# Designing a nanobody against a GP-PDE domain-containing protein

The target was a GP-PDE domain-containing protein from Gammaproteobacteria.

Target sequence: MSASRLLSPLPDLIAQRGNAEEYPENTLPALRSALDLGARHVAFDVQLSADRQPVLLNDANLKRMTGLDRSALAMTWPQLAEVSVSEPDRFQQKYTDIGVPTLAQAVSLIGTHPAVTAFVEIKRASLRVFGADVVVRKICEVLKPVVRQCVLVSRDLAAVHHVRQISSYRVGWILSEYSNLSALKSEALVPDYLLCDQELLTDTSAQLWRGPWRWAILNVSSREAAAQLAARGARLVATTAYRKVLREFKSNAP

Starting nanobody, numbered sequentially along the chain: EVQLVESGGGLVQPGGSLTLSCAASGFTFSIPYMAWYRQAPGKKRELVAGVRRDGGTNYMDSVKGRFTISRDNAKNSVYLQMNSLRAEDTAVYYCAAYTRDGFGRILGYWGQGTLVTVSS

Backbone model:
Amino acid sequence: MSASRLLSPLPDLIAQRGNAEEYPENTLPALRSALDLGARHVAFDVQLSADRQPVLLNDANLKRMTGLDRSALAMTWPQLAEVSVSEPDRFQQKYTDIGVPTLAQAVSLIGTHPAVTAFVEIKRASLRVFGADVVVRKICEVLKPVVRQCVLVSRDLAAVHHVRQISSYRVGWILSEYSNLSALKSEALVPDYLLCDQELLTDTSAQLWRGPWRWAILNVSSREAAAQLAARGARLVATTAYRKVLREFKSNAP
Amino acid sequence: EVQLVESGGGLVQPGGSLTLSCAASGFTFSIPYMAWYRQAPGKKRELVAGVRRDGGTNYMDSVKGRFTISRDNAKNSVYLQMNSLRAEDTAVYYCAAYTRDGFGRILGYWGQGTLVTVSS
């Protein structure tokens, strides 16, 4: 009897950029809210300021999150510390007192929840500007108090190799394409996790590539999609709609 | 002191068959994933086939339909049945076992390899 004959449980749920549904993404309130909802997995994005302070940001440019058309990579931490994160396209004026978090602040929060796993994404923009060695070493240094809770992930394959070479962190590779070449690279890397945007999975019936890694599928916004992905081999799914998807998980399980 | 011991390599003519075996010892708990890799002279090592403890398998494209991987979970053994062998299958074949440490990090263990030569 194949494993597909047994009903697959729902995958584990990652709060992608915190509870981004209700709070500006990649902020302490978003992370705190996800943890308060009982999240066992969170994910967030890390960039470096001009003076190499790791901060939580997806975009290098601050326009989407703050309204400011400037690169965070060209601002010092004292300059970034003055910036309010409002995410105005989604929240208008609802949030006026939220700042750009430092990675150290996120570490302090995660450390109060020792059972939580944090997926920490190293962004390509910072890697290109500062170089992989600088970015990886700085992030690993700041994460040290919670090293056993972290999985370091990146779209940049060389950065993932570098993390593995210089540290004991678990690693994941975020695929930019779901292709035979990416499968061969995954087989050579053997990461602890493979991560993939749901949009890249155009064949909705195919099994995910098998290997020693665990799959996490990103941008999954419904229980139905999560269950289908779990049947295909996904161990985890990530959502920016954490409360919505959590509710769907719970209301269909007696 | 985990050990993986391969056997079953040798010389075989094109179109022939071989069965590779690998016994893993020194583990105190289950092995989630076992695999066969191969490396031909001057080439990078490549995954040939893998099998999870739950029976799920994967194969490289060029061996699908010709090779069958299987495992015996009670013995912690993995097997590769190789049929319809071709000259390009000539390589050193390595057994691998993957476990996770207490933090969930993958640890890979490798055998010494067994040579398969497909030659007339």
């Amino acid at each position: 009897m194949s494993a597909s004959r047994l009903l697959s449980p729902l995958p584990d749920l990652i709060a992608q950029r915190g509870n981004a549904e209700e709070y500006p993404e990649n902020t302490l309130p978003a992370l705190r809210s996800a943890l308060d909802l009982g999240a066992r997995h969170v994910a967030f994005d890390v960039q470096l300021s001009a003076d190499r302070q790791p901060v939580l940001l997806n975009d290098a440019n601050l326009k989407r999150m703050t309204g400011l058309d400037r690169s965070a990579l060209a601002m010092t931490w004292p300059q970034l510390a003055e910036v309010s994160v409002s995410e105005p396209d989604r929240f208008q004026q609802k949030y006026t007192d939220i700042g750009v978090p430092t990675l150290a602040q996120a570490v302090s929060l995660i450390g109060t929840h020792p059972a939580v796993t944090a997926f920490v994404e190293i962004k390509r923009a910072s890697l290109r500007v500062f170089g992989a060695d600088v970015v990886v070493r700085k992030i690993c240094e700041v994460l040290k108090p919670v090293v056993r809770q972290c999985v370091l992930v990146s779209r940049d394959l060389a950065a993932v190799h570098h993390v593995r070479q210089i540290s004991s962190y678990r690693v994941g590779w975020i695929l930019s394409e779901y292709s035979n070449l990416s499968a061969l690279k995954s087989e050579a890397l053997v990461p602890d996790y493979l991560l993939c945007d749901q949009e890249l999975l155009t064949d909705t019936s195919a099994q995910l590539w098998r290997g020693p890694w665990r799959w996490a599928i990103l941008n999954v916004s419904s229980r139905e999609a999560a269950a289908q992905l779990a049947a295909r081999g996904a161990r985890l799914v990530a959502t920016t709609a954490y409360r919505k998807v959590l509710r769907e998980f719970k209301s269909n399980a007696p | 002191e985990v050990q993986l011991v391969e056997s079953g390599g040798g010389l075989v003519q094109p179109g022939g068959s071989l069965t590779l075996s690998c016994a893993a010892s020194g583990f105190t708990f289950s092995i989630p994933y076992m695999a066969w890799y191969r490396q031909a002279p001057g080439k990078k090592r490549e995954l040939v086939a893998g099998v999870r403890r739950d029976g799920g398998t994967n194969y490289m494209d060029s061996v699908k339909g010709r090779f069958t991987i299987s495992r015996d979970n009670a013995k912690n053994s993995v097997y590769l049945q190789m049929n319809s062998l071709r000259a390009e299958d000539t390589a050193v074949y390595y057994c691998a076992a993957y476990t996770r440490d207490g933090f969930g990090r993958i640890l890979g263990y490798w055998g010494q390899g067994t040579l398969v030569t497909v030659s007339s």

All structures and outcomes here were computed rather than measured, so every statement about binding is a prediction drawn from a modeled interface.

## 1. Asn58→Trp and Arg100→Glu

Swapping Asn58→Trp in the binder's CDR2 and Arg100→Glu in CDR3 was strongly disfavored by the calculation, leaving the starting design as the incumbent. Asn58 had rested against target Arg210. Arg100 had hydrogen-bonded to the backbone of target Pro212 and lain against target Arg214, despite their shared positive charge.

Glutamate might have seemed a natural partner for Arg214, but the variant could not be placed reliably on the target. Either swap could have been responsible.

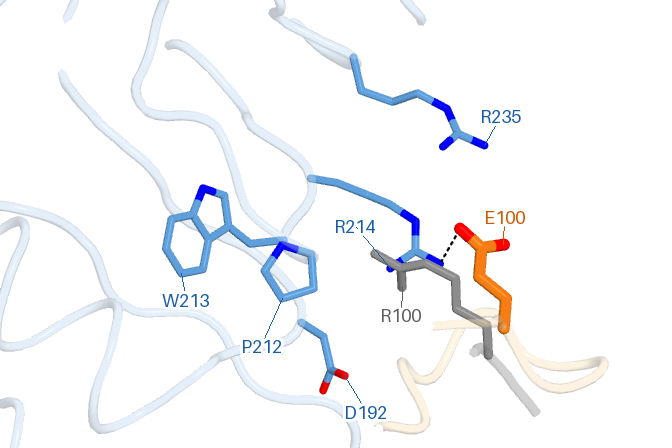
Binder Arg100→Glu near target Asp192, Pro212 and Arg214, with the old side chain in gray, the new one in orange and target residues in blue. These views use one predicted model apiece and draw its polar contacts as dashes; the description keeps to bonds found in a majority of the models.

## 2. Arg52→Ser

The calculation favored Arg52→Ser in CDR2, and this variant became the incumbent. Binder Arg52 had held a positive charge close to target Arg210, a loop residue that the small, neutral serine only grazed. Binder Asp54 gained a salt bridge to Arg210, while binder Thr57 lost its backbone hydrogen bond to it. Trading repulsion for attraction probably outweighed that loss.

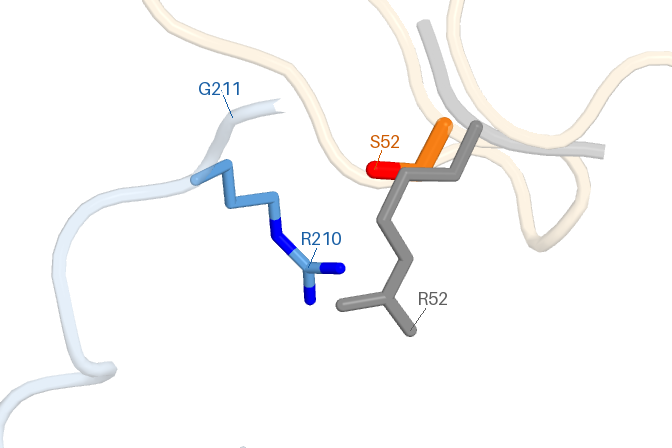
Binder Arg52→Ser beside target Arg210 and Gly211.

## 3. Arg105→Glu

Arg105→Glu, in CDR3, was heavily disfavored and was dropped. In the incumbent, Arg105 had only brushed target Ser168, Arg170 and Asp192, yet the glutamate variant yielded no dependable model of the complex. Losing such light contacts hardly explained so large a setback, although the new negative charge may have been repelled by Asp192.

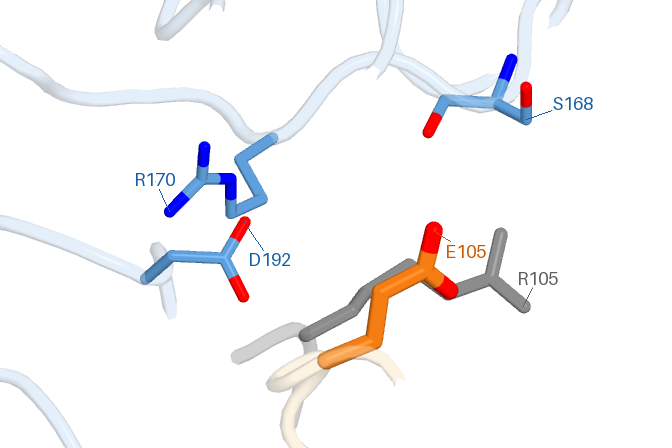
Binder Arg105→Glu overlaid on the incumbent's pose, near target Ser168, Arg170 and Asp192.

## 4. Arg100→Lys and Gly104→His

Pairing the CDR3 swaps Arg100→Lys and Gly104→His gave a variant that the calculation strongly disfavored, so the incumbent stayed. Binder Arg100 had hydrogen-bonded to the backbones of target Asp192 and Pro212 and leaned on target Arg214. Lysine lost these interactions while keeping a positive charge near Arg214.

Binder His104, like the glycine before it, made only glancing contact with target Arg170 and Asp192, but neighboring binder Phe103 lost its backbone hydrogen bond to Arg170. Lysine may have been a poor substitute for arginine's broad, hydrogen-donating guanidinium group, or the loop may have needed glycine's flexibility.

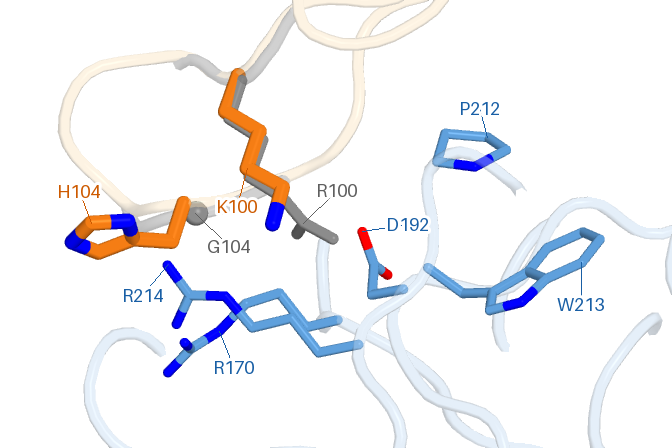
Binder Arg100→Lys and Gly104→His with target Arg170, Asp192, Pro212 and Arg214.

## 5. Tyr33→Asn and Arg105→Asp

Tyr33→Asn in CDR1, together with Arg105→Asp in CDR3, was disfavored by a wide margin, and neither swap was kept. Binder Tyr33 had covered Gly211 and Pro212 in a target loop, while Arg105 had sat lightly against target Ser168, Arg170 and Asp192.

No trustworthy arrangement emerged for the variant. Removing the aromatic surface and again placing an acid near Asp192 were both plausible causes.

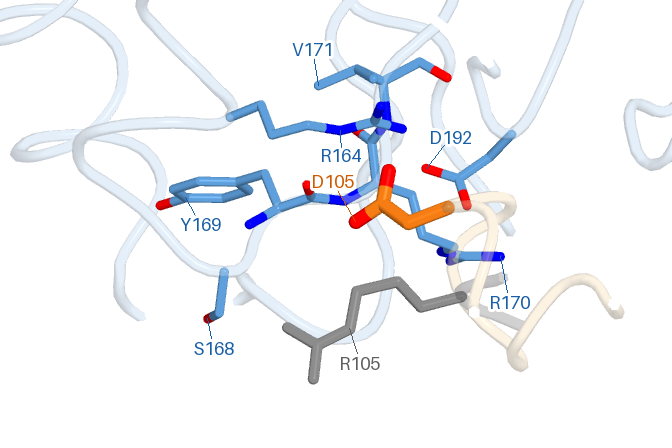
Binder Arg105→Asp superimposed on the incumbent's pose, near target Ser168, Arg170 and Asp192.

## 6. Tyr33→Phe and Tyr98→His

The calculation sharply disfavored Tyr33→Phe in CDR1 combined with Tyr98→His in CDR3, and the incumbent held. Binder Phe33 preserved the contacts with target Gly211 and Pro212 and also reached Arg210, whose backbone gained a hydrogen bond from binder Asn58.

Binder Tyr98, however, had spanned target Val190 and Pro212, whereas the smaller, more polar histidine met only Pro212. Uncovering part of this hydrophobic patch seemed the likelier cost, though the swaps were not tested separately.

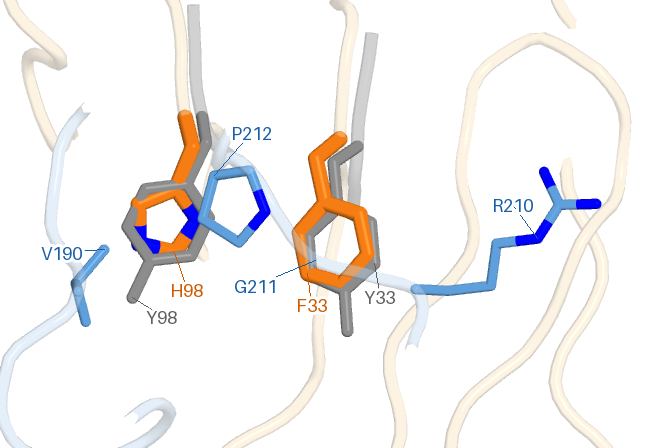
Binder Tyr33→Phe and Tyr98→His with target Val190, Arg210, Gly211 and Pro212.

## 7. Tyr33→Trp

On its own, Tyr33→Trp in CDR1 was neither clearly favored nor disfavored, so the incumbent retained tyrosine. The larger ring still lay over target Gly211 and Pro212 and extended to Arg210, and binder Asn58 again hydrogen-bonded to the Arg210 backbone. The position evidently had room for tryptophan, but the added contacts brought no clear gain in predicted binding.

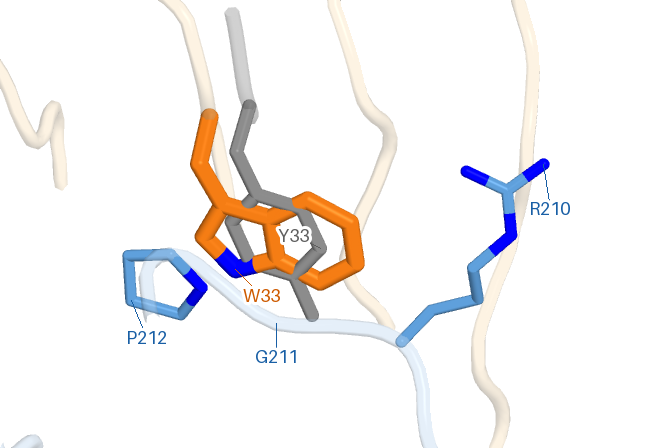
Binder Tyr33→Trp beside target Arg210, Gly211 and Pro212.

## 8. Gly56→Ser and Arg100→Tyr

A variant carrying Gly56→Ser in CDR2 and Arg100→Tyr in CDR3 was strongly disfavored and went no further. Binder Gly56 had scarcely met target Arg210, whereas Arg100 had bonded to the target backbone at Asp192 and Pro212.

The variant's position on the target was too uncertain to assign contacts. Tyrosine probably could not reproduce arginine's hydrogen bonding, but a cost from replacing the glycine could not be excluded.

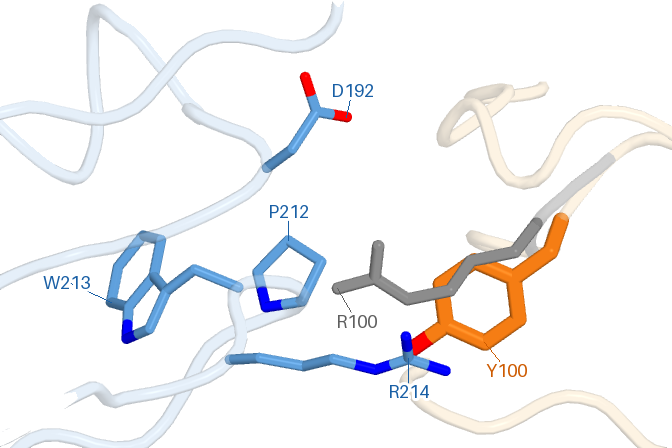
Binder Arg100→Tyr overlaid on the incumbent's pose, near target Asp192, Pro212 and Arg214.

## 9. Tyr33→Phe and Tyr98→Met

Combining Tyr33→Phe with Tyr98→Met was heavily disfavored by the calculation, leaving the incumbent unchanged. Binder Phe33 covered target Gly211 and Pro212 as tyrosine had, and binder Asn58 gained a hydrogen bond to the backbone of target Arg210.

Binder Met98 stayed against target Pro212 but lost Val190, just as histidine had. Because methionine is nonpolar, this suggested that shape mattered here as well as hydrophobicity.

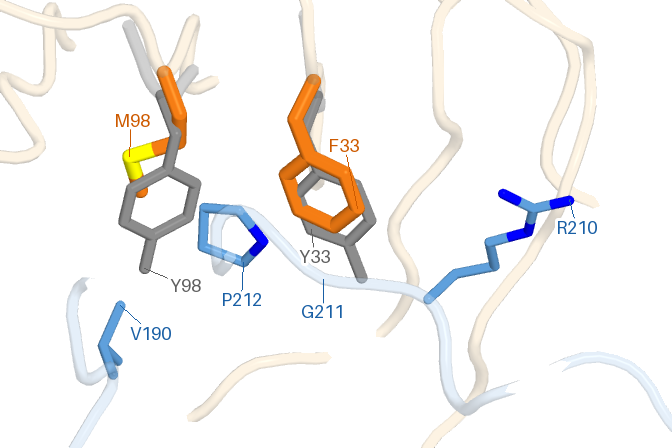
Binder Tyr33→Phe and Tyr98→Met with target Val190, Arg210, Gly211 and Pro212.

## 10. Tyr98→Val

The single CDR3 swap Tyr98→Val was strongly disfavored and was discarded. Tyrosine had bridged target Val190 and Pro212, and with valine no convincing complex formed in the model. The short, branched side chain presumably could not span that surface. With no accompanying swap, this variant showed that a change at binder position 98 was enough to undermine the predicted interface.

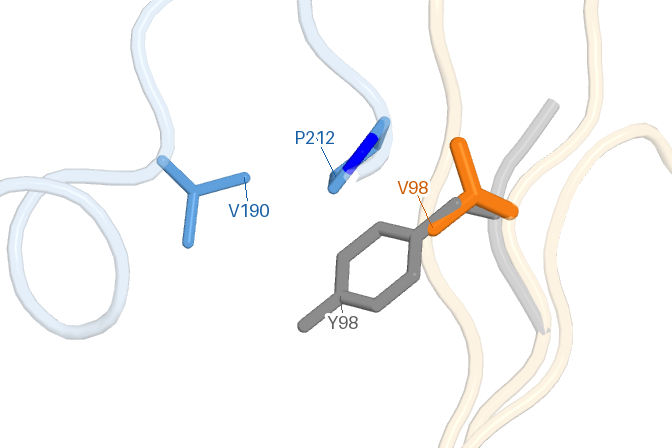
Binder Tyr98→Val superimposed on the incumbent's pose, beside target Val190 and Pro212.

## 11. Pro32→Ile and Tyr33→Trp

The adjacent CDR1 swaps Pro32→Ile and Tyr33→Trp were favored by the calculation and joined Ser52 in the incumbent. Binder Pro32 had made no consistent contact, but isoleucine settled against target Pro212. Trp33 added target Arg210 to tyrosine's Gly211 and Pro212 contacts, and binder Asn58 bonded to the Arg210 backbone. Meanwhile, binder Arg100 lost its hydrogen bond to the backbone of target Asp192, and binder Ile106 lost its packing against target Val190.

Since Trp33 alone had made little difference in variant 7, the gain pointed to Ile32, perhaps working with tryptophan. Its hydrocarbon side chain plausibly suited the nonpolar ring of Pro212.

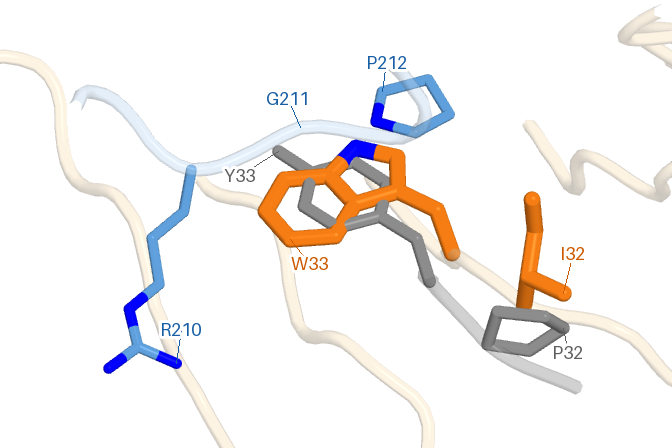
Binder Pro32→Ile and Tyr33→Trp beside target Arg210, Gly211 and Pro212.

## 12. Tyr98→Phe and Arg105→Lys

With Tyr98→Phe and Arg105→Lys in CDR3, the variant was favored, and both swaps passed into the incumbent. Binder Phe98 maintained contact with target Val190 and Pro212, suggesting that tyrosine's ring had mattered more than its hydroxyl.

Binder Arg105 had rested on target Ser168. Lysine kept that contact, hydrogen-bonded to the Ser168 backbone and also lay against target Arg170. Its slimmer tip may have fitted this loop better while preserving the positive charge, but neither swap could be credited alone.

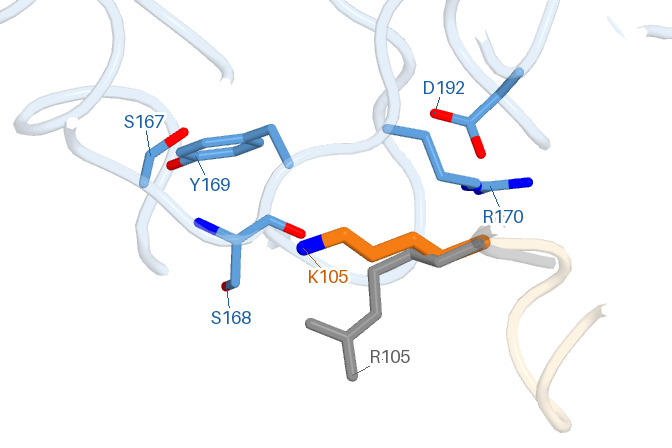
Binder Arg105→Lys near target Ser168, Arg170 and Asp192.

## 13. Trp33→Tyr and Arg100→Trp

The calculation strongly disfavored the reversion Trp33→Tyr paired with Arg100→Trp, and the incumbent stood. Binder Trp33 had lain along target Arg210, Gly211 and Pro212, while Arg100 had bonded to the Pro212 backbone and pressed against target Arg214.

The variant had no reliable placement. Tyrosine had been tolerated at position 33 earlier, so suspicion fell mainly on exchanging the flexible arginine for a bulky, rigid ring.

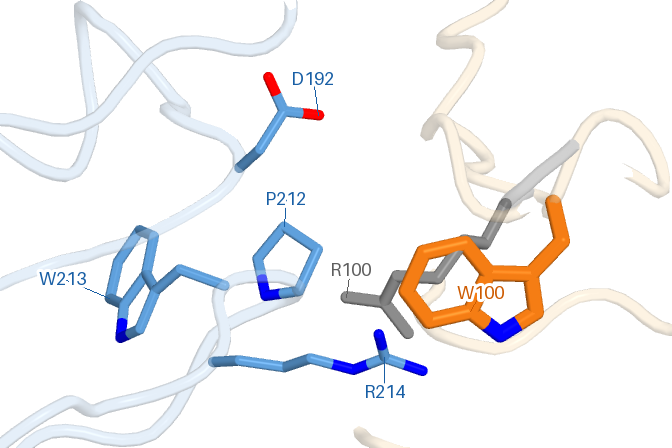
Binder Arg100→Trp overlaid on the incumbent's pose, near target Asp192, Pro212 and Arg214.

## 14. Ile32→Leu and Phe98→Leu

Ile32→Leu in CDR1 and Phe98→Leu in CDR3 were together sharply disfavored, and neither was adopted. Both original side chains had touched target Pro212, with Phe98 also covering target Val190. The leucines preserved hydrophobic character, yet the model settled on no credible complex. Losing the flat ring fitted the earlier results at position 98, although altered branching at position 32 may have contributed.

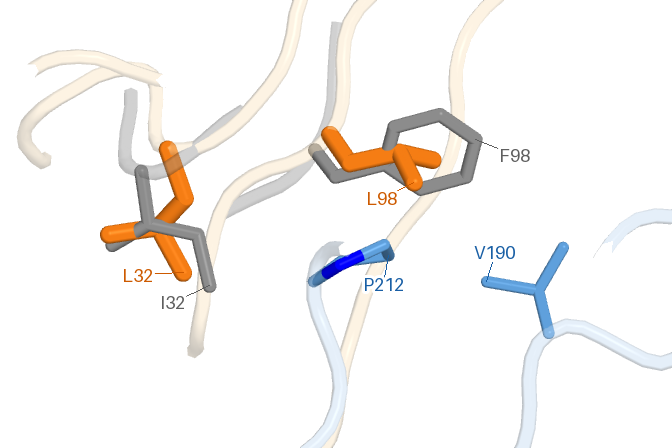
Binder Ile32→Leu and Phe98→Leu with target Val190 and Pro212.

## 15. Ile32→Met and Phe98→Met

Making the swaps Ile32→Met and Phe98→Met was disfavored by a large margin, so the incumbent remained. The modeled complex was too uncertain to show whether either methionine replaced the earlier packing around target Pro212 and Val190. Flexible chains may have matched this patch less well than a branched side chain and a rigid ring, but their separate effects were unresolved.

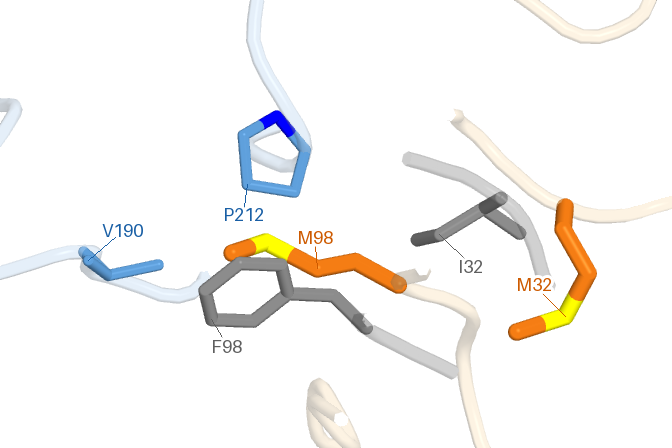
Binder Ile32→Met and Phe98→Met with target Val190 and Pro212.

## The resulting design

The best design overall was variant 12, which carried Pro32→Ile, Tyr33→Trp, Arg52→Ser, Tyr98→Phe and Arg105→Lys. The calculation strongly favored it over the starting nanobody, and its interface was predicted with confidence.

Final sequence: EVQLVESGGGLVQPGGSLTLSCAASGFTFSIIWMAWYRQAPGKKRELVAGVSRDGGTNYMDSVKGRFTISRDNAKNSVYLQMNSLRAEDTAVYYCAAFTRDGFGKILGYWGQGTLVTVSS

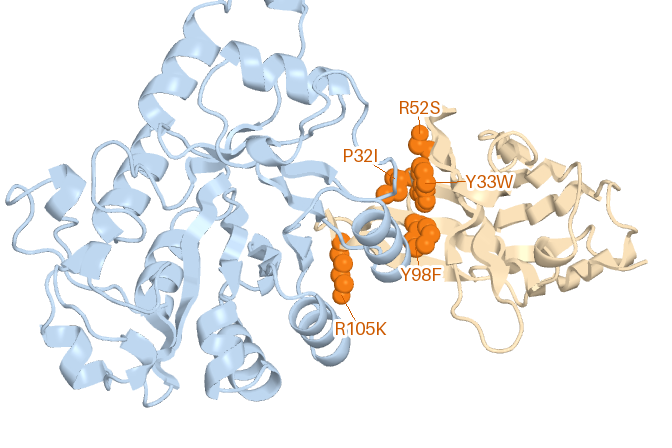
The whole final complex, with the target in pale blue, the binder in pale orange and side chains that differ from the start as orange spheres.

## What this target wants from a binder

The predictions favored well-shaped nonpolar packing around target Pro212. That meant isoleucine at binder position 32, an aromatic residue such as tryptophan at 33, and phenylalanine or tyrosine at 98 to reach target Val190 as well. Near target Arg210, they favored a small, neutral serine at binder position 52, with binder Asp54 available as a charge partner.

The favored design also engaged the target's backbone, through binder Arg100 at Pro212, Lys105 at Ser168 and Asn58 at Arg210. Binder Phe103 and Ile106 used their own backbones to bond to target Arg170 and Asp192, respectively, while framework Tyr37 and Leu47 met target Glu187. These last four binder positions were never varied, so their preferences remained untested.

The predictions argued against arginine at binder position 52, an acid at 105, and histidine or an aliphatic side chain at 98. They also supported keeping Arg100 despite its closeness to target Arg214: every variant that replaced it, even with lysine, was strongly disfavored, although each also carried a second swap.